Biochemist: The target is a heavy-metal-associated domain-containing protein from Oligoflexus sp.

Target sequence: MYEFKVEGMSCGHCIQTITKTLNNLDQSAKVVADLASQTIKVESVQDPKLLAAEIEDAGYIVVSTRTL

Starting minibinder: PSEAAEYIRENLTRAEADGEGYGEVRANGGNEMYVFRPDPEDPNLVNVFKFRKIGDTTFEFIEQFYITREEFLEILEVAVERGFLSQEDLERYQ

Predicted structure:
């Protein structure tokens, strides 16, 4: 499970955009978002670098990545 | 499906829309969030992304499904009726 700190993630629109791009990469991914901390937790078999790249391609900045 | 659209329409407690087919609706006392996107391949379909609130600011993605554009407009009509959107907001989708 990976945790990404994402700058600019402040609304449901942002969460949906990021969730969709991650689901395109891994349809089985479990995604939990927290607006207050601007973090996304992802359970996925994909490489966390690929997950982060997809978030950035969607127009957001990944500040940090952590393996949980 | 039509049953999900009816549930959302009957149970919405908050709505926001941007005039271009993007929208966010809360239901079930704010414990459910639905985000709406136009389908890129079919203008008569709207993608719905369902989230469940699991903390004060924490949301878990549950599922994606489709509703018709007509069903989406009906949801927005209820949102206007309940005072969450203006009639002007609704007209931008029509």
């Amino acid at each position: 499970m990976y945790e990404f700190k994402v700058e600019g993630m402040s609304c449901g629109h942002c969460i949906q955009t990021i969730t969709k791009t991650l689901n395109n990469l891994d349809q089985s991914a479990k995604v939990v978002a927290d607006l207050a901390s601007q973090t996304i937790k992802v359970e996925s078999v994909q490489d966390p670098k690929l997950l982060a790249a997809e978030i950035e391609d969607a127009g957001y900045i990944v500040v940090s990545t952590r393996t949980l | 499906p039509s049953e999900a659209a009816e549930y959302i329409r009957e149970n919405l407690t908050r709505a926001e829309a941007d005039g271009e087919g993007y929208g966010e609706v809360r239901a079930n006392g704010g414990n459910e969030m639905y985000v709406f996107r136009p389908d890129p391949e079919d203008p008569n379909l709207v993608n719905v992304f369902k989230f469940r609130k699991i903390g004060d600011t924490t949301f878990e993605f549950i599922e994606q499904f489709y509703i018709t554009r007509e069903e989406f407009l009906e949801i927005l009509e209820v949102a206007v009726e309940r005072g969450f959107l203006s009639q002007e907001d609704l007209e931008r989708y029509q």

Structural biologist: All structures and binding effects here are computed, not measured.

Biochemist: The first round makes p.Glu60Asp in the binder. What happens?

Structural biologist: Glu60, in strand 5, rests against the target's Val32. Shortening it is predicted to be damaging. The complex cannot be modelled reliably, so lost reach toward that valine is only a guess.

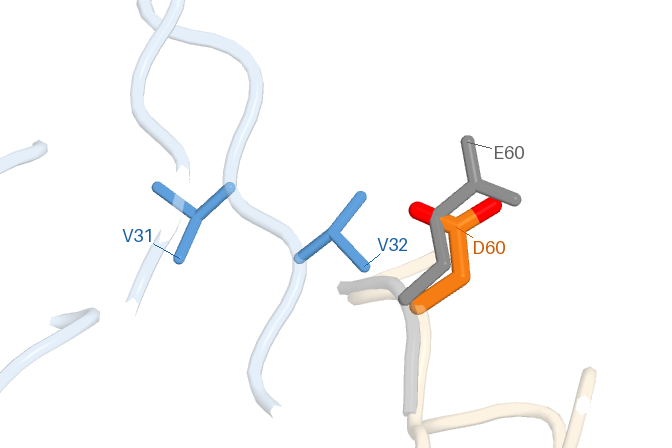
Binder substitution p.Glu60Asp near the target's Val31 and Val32, with the old side chain gray, the new one orange and target residues blue. The close-ups each come from a single predicted structure, whose polar contacts are dashed; the discussion ignores those that don't recur across predictions.

Biochemist: What about p.Glu24Met?

Structural biologist: Glu24, in strand 2, grazes the target's Gly12 and His13. The modelled interaction gets weaker, with no dependable placement to explain why.

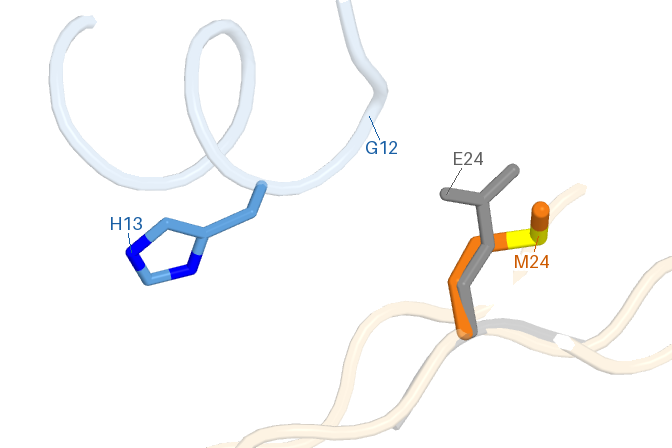
Substitution p.Glu24Met near the target's Gly12 and His13.

Biochemist: And p.Glu24Trp with p.Phe61Met?

Structural biologist: Besides Glu24, this replaces a strand 5 residue that leans on the target's Thr19 and pairs backbones with its Val31. The combination is predicted to be damaging. Its placement is uncertain, and neither substitution can be singled out.

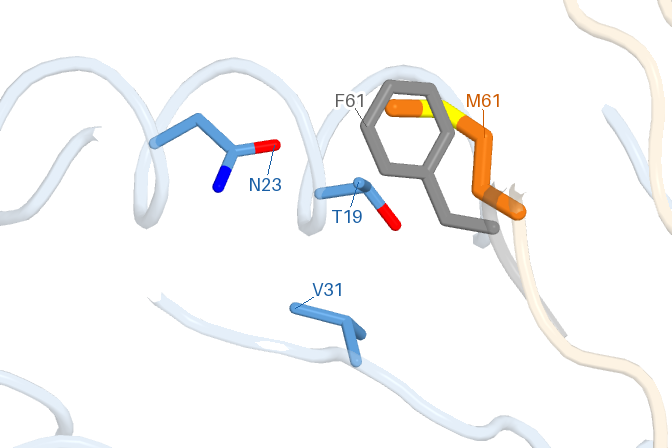
Substitution p.Phe61Met near the target's Thr19, Asn23 and Val31.

Biochemist: How does p.Phe49Gln fare?

Structural biologist: Phe49, in strand 4, lies against the target's Gln16 and Lys20. Glutamine is predicted to be tolerated, without a gain, so the starting design remains the reference. It keeps only the Gln16 contact, suggesting that the ring is dispensable.

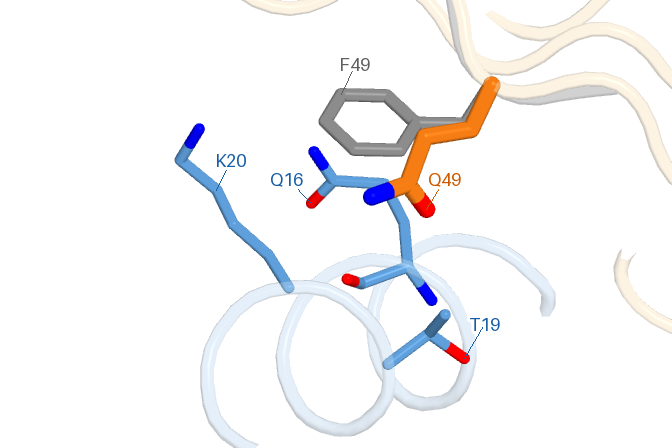
Substitution p.Phe49Gln near the target's Gln16, Thr19 and Lys20.

Biochemist: What does p.Val35Thr do?

Structural biologist: Val35, in strand 3, also touches the target's Gln16. The modelled interaction gets much stronger, making this the reference. Threonine preserves the contact and adds a hydrogen bond to Gln16, while binder Tyr22 gains one to the target's His13 backbone. A hydroxyl on a valine-sized side chain probably suits the polar glutamine.

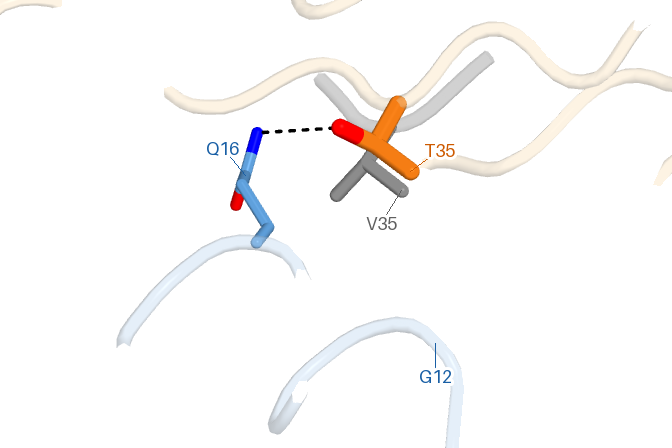
Substitution p.Val35Thr near the target's Gly12 and Gln16.

Biochemist: Next, p.Arg37His with p.Phe61Arg?

Structural biologist: Arg37, in strand 3, hydrogen-bonds to the target's His13 and Gln16, while Phe61 covers its Thr19 and Val31. The pair is predicted to be severely damaging, and no trustworthy arrangement emerges. Losing arginine's reach or putting charge in place of the ring could each contribute.

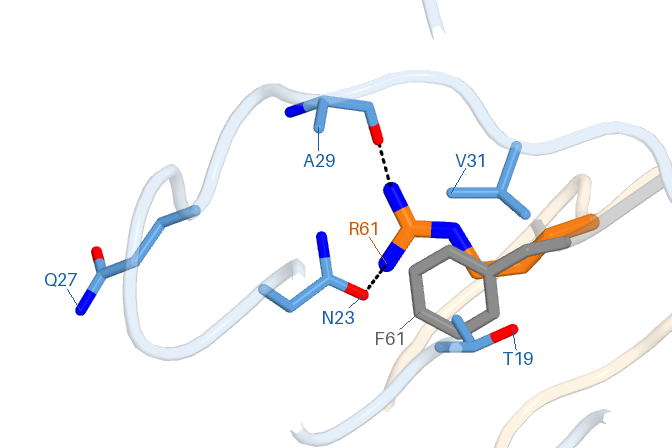
Substitution p.Phe61Arg near the target's Thr19, Asn23 and Val31.

Biochemist: And p.Asn47Leu with p.Ile54Val?

Structural biologist: Both sit in strand 4, Asn47 brushing the target's Gln16 and Ile54 its Val32. The modelled interaction is essentially unchanged, and the reference stays. Leu47 reaches the target's Lys20, apparently to little effect, while Val54 remains marginal.

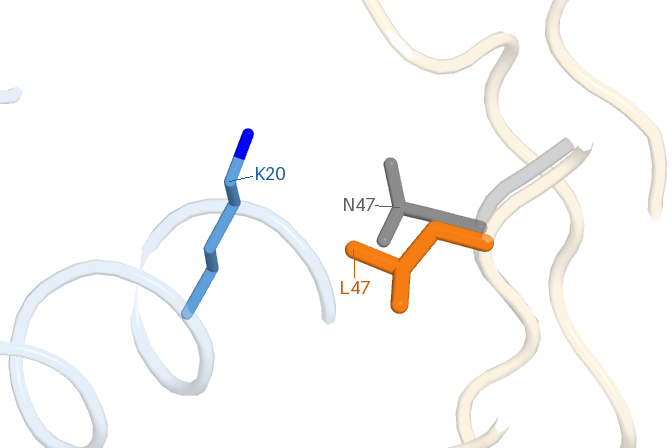
Substitution p.Asn47Leu near the target's Lys20.

Biochemist: What about p.Asn47Glu?

Structural biologist: This replaces the same lightly engaged asparagine. It is predicted to be advantageous and joins Thr35 in the reference. Glu47 forms a salt bridge with the target's Lys20, although binder Arg37 loses its hydrogen bonds. Since leucine also reaches that lysine, the opposite charge is probably what helps.

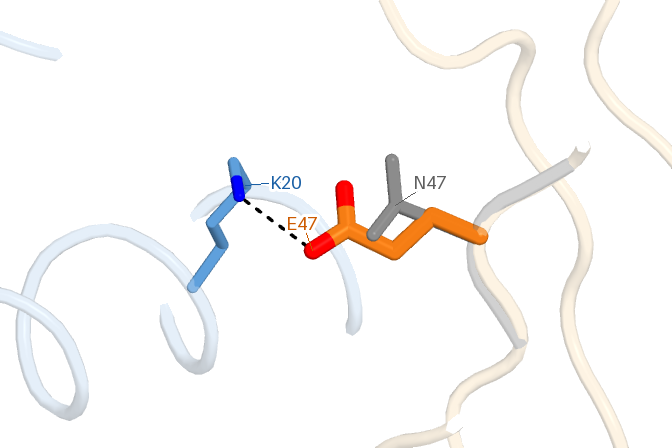
Substitution p.Asn47Glu near the target's Lys20.

Biochemist: How about p.Thr35Asp with p.Phe36Leu?

Structural biologist: Thr35 hydrogen-bonds to the target's Gln16, which neighboring Phe36 only skims. The modelled interaction gets far weaker. Asp35 retains contact without the hydrogen bond, Leu36 has no lasting contact, and binder Glu47 no longer nestles against the target's Lys20. Losing the hydroxyl may matter, but either substitution could be responsible.

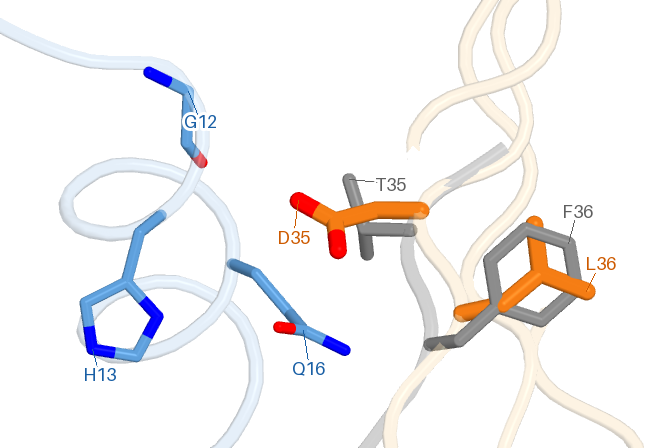
Substitutions p.Thr35Asp and p.Phe36Leu near the target's Gly12, His13 and Gln16.

Biochemist: What happens with p.Arg37Glu?

Structural biologist: Arg37 now lies along the target's Gln16 and Lys20. Reversing its charge is predicted to be damaging. Glu37 does hydrogen-bond to Gln16 and form a salt bridge with Lys20, but binder Tyr22 loses contact with the target's Gly12, Gln16 and His13 backbone. Those losses may outweigh the new bonds.

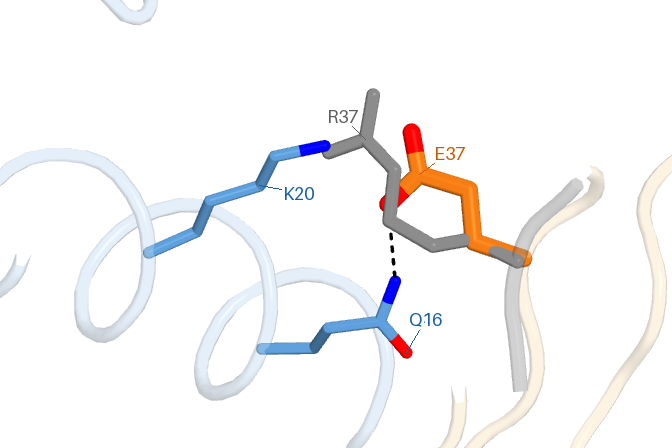
Substitution p.Arg37Glu near the target's Gln16 and Lys20.

Biochemist: And p.Glu24Pro with p.Phe51Ala?

Structural biologist: Glu24 just reaches the target's Gly12, while Phe51, in strand 4, covers its Ile15 and Thr19. Together they make the modelled interaction much weaker. Neither replacement holds a target contact, and binder Tyr22 leaves the target's Gly12 and His13. Alanine likely exposes a hydrophobic patch and proline may distort the strand, but their effects are inseparable here.

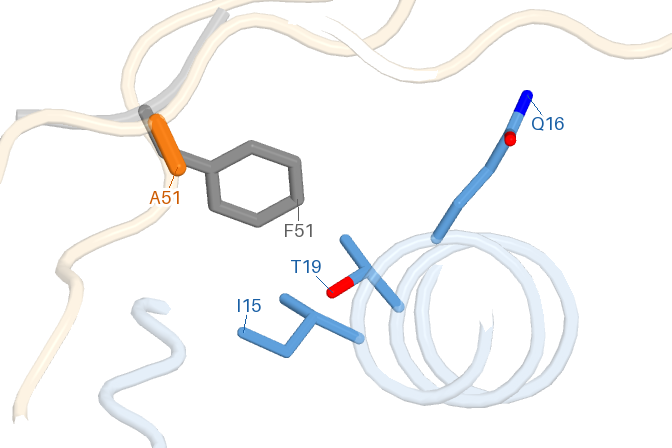
Substitution p.Phe51Ala near the target's Ile15, Gln16 and Thr19.

Biochemist: What does p.Glu24Leu give?

Structural biologist: Again the glutamate is at the fringe, by the target's Gly12. Leucine is predicted to be damaging. It settles against Gly12, while binder Tyr22 loses that contact and its bond to the target's His13 backbone. As methionine also fares poorly, a hydrophobic residue here may disturb how the binder seats.

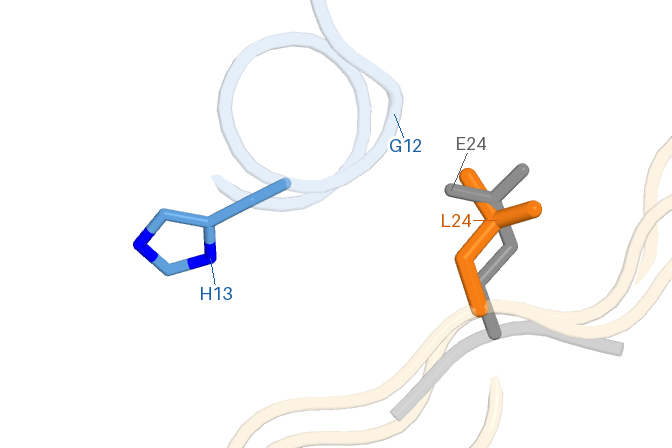
Substitution p.Glu24Leu near the target's Gly12 and His13.

Biochemist: Then p.Phe59Ile with p.Glu60Asp?

Structural biologist: Phe59 pairs backbones with the target's Ala33, and Glu60 meets its Val32. The modelled interaction weakens sharply. Both contacts survive, but binder Thr57 and Thr58 lose hydrogen bonds to the target's Ala36 backbone and Asp34, respectively. The strand pairing may loosen at that end. Asp60 is unfavorable alone in the starting design, so isoleucine's share is unclear.

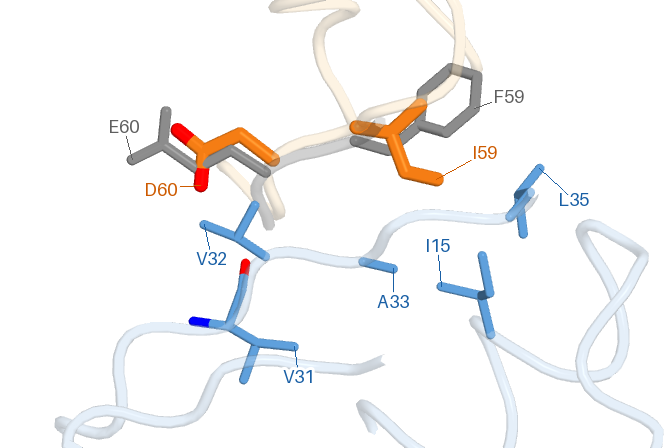
Substitutions p.Phe59Ile and p.Glu60Asp near the target's Ile15, Val32 and Ala33.

Biochemist: What about p.Asp18Gln?

Structural biologist: Asp18, in a loop, has glancing contact with the target's His13. This one is predicted to be damaging. Glutamine merely brushes the target's Cys11 and His13, while binder Tyr22 again loses its backbone hydrogen bond and nearby contacts. Aspartate may help position the tyrosine.

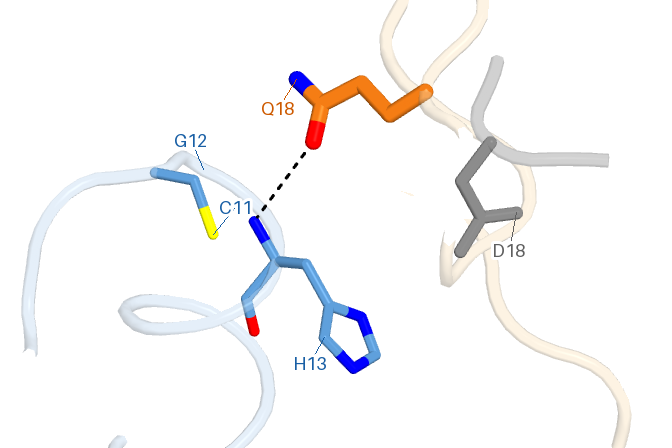
Substitution p.Asp18Gln near the target's Cys11, Gly12 and His13.

Biochemist: How do p.Leu12Ile and p.Arg26Glu fare together?

Structural biologist: Neither Leu12, in a loop, nor Arg26, in strand 2, consistently touches the target. The modelled interaction gets stronger, and both enter the reference. The replacements also stay clear of the target, but binder Phe59 gains contact with the target's Ile15. Any benefit seems indirect and cannot be assigned to either.

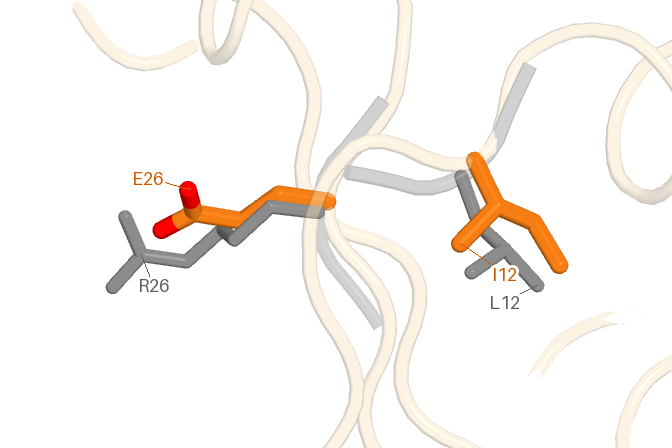
Substitutions p.Leu12Ile and p.Arg26Glu, with no target residue close enough to draw.

Biochemist: And p.Lys50Tyr with p.Glu71Asp?

Structural biologist: Lys50, in strand 4, and Glu71, in helix 2, are both off the interface. The pair is predicted to be advantageous and is carried forward. Neither new residue engages the target, so the contacts do not explain the gain.

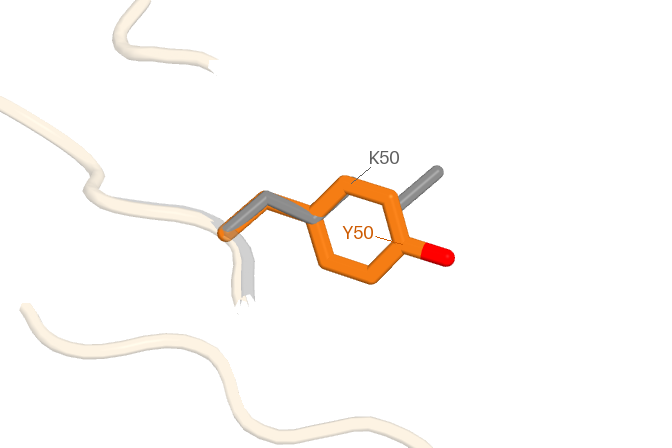
Substitution p.Lys50Tyr, with no target residue close enough to draw.

Biochemist: What does p.Phe51Pro do?

Structural biologist: It removes the ring over the target's Ile15 and Thr19. The modelled interaction gets far weaker, and the binder's position becomes uncertain. Like alanine, proline probably leaves that patch uncovered, and it lacks the backbone NH used in strand pairing.

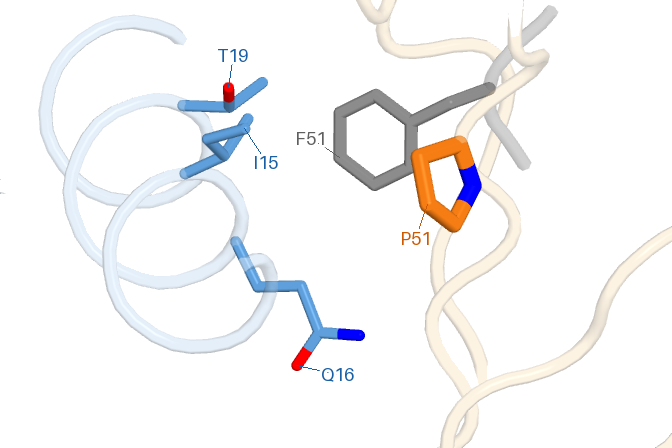
Substitution p.Phe51Pro near the target's Ile15, Gln16 and Thr19.

Biochemist: And p.Lys53Arg?

Structural biologist: Lys53, in strand 4, has no persistent target contact. Arginine is predicted to be tolerated, with no gain to carry forward. It keeps the charge and likewise stays off the target.

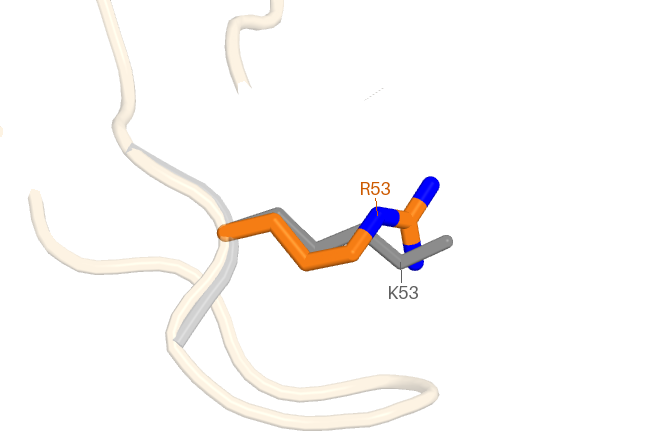
Substitution p.Lys53Arg, with no target residue close enough to draw.

Biochemist: Which design comes out best overall?

Structural biologist: The one carrying p.Leu12Ile, p.Arg26Glu, p.Val35Thr, p.Asn47Glu, p.Lys50Tyr and p.Glu71Asp. Its interface is confidently modelled, and its predicted interaction is much stronger than the starting design's.

Final sequence: PSEAAEYIRENITRAEADGEGYGEVEANGGNEMYTFRPDPEDPNLVEVFYFRKIGDTTFEFIEQFYITREDFLEILEVAVERGFLSQEDLERYQ

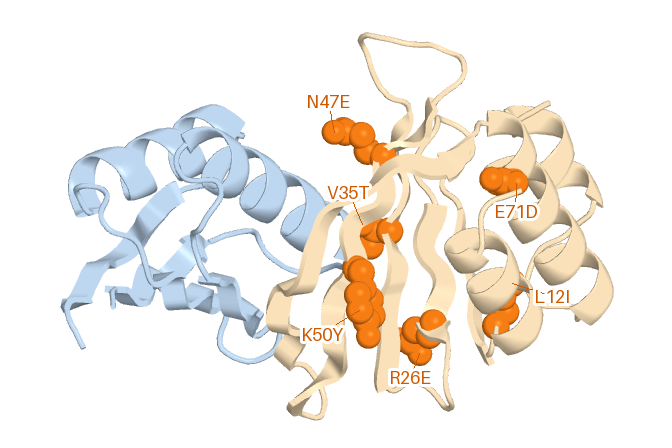
The final complex, with the target pale blue, the binder pale orange and side chains differing from the start as orange spheres.

Biochemist: So what does this target want from a binder?

Structural biologist: Against the target's helix, the predictions favor a small hydroxyl side chain at binder position 35 for Gln16, an acidic one at 47 for Lys20, and a large hydrophobic one at 51 over Ile15 and Thr19. They also favor leaving binder Tyr22 seated by the target's Gly12 and His13, with Asp18, Glu24 and Arg37 retained in the binder. Position 49 is more forgiving.

Along the target's edge from Val31 to Ala36, the models favor backbone pairing through binder Thr57, Phe59 and Phe61, with Thr57 and Thr58 hydrogen-bonding to the target's Asp34. The rings at 59 and 61 also touch the helix, though neither is changed alone. The predictions argue against shortening binder Glu60, placing proline at 51 or hydrophobic residues at 24, and adding a salt bridge at the expense of Tyr22's contacts.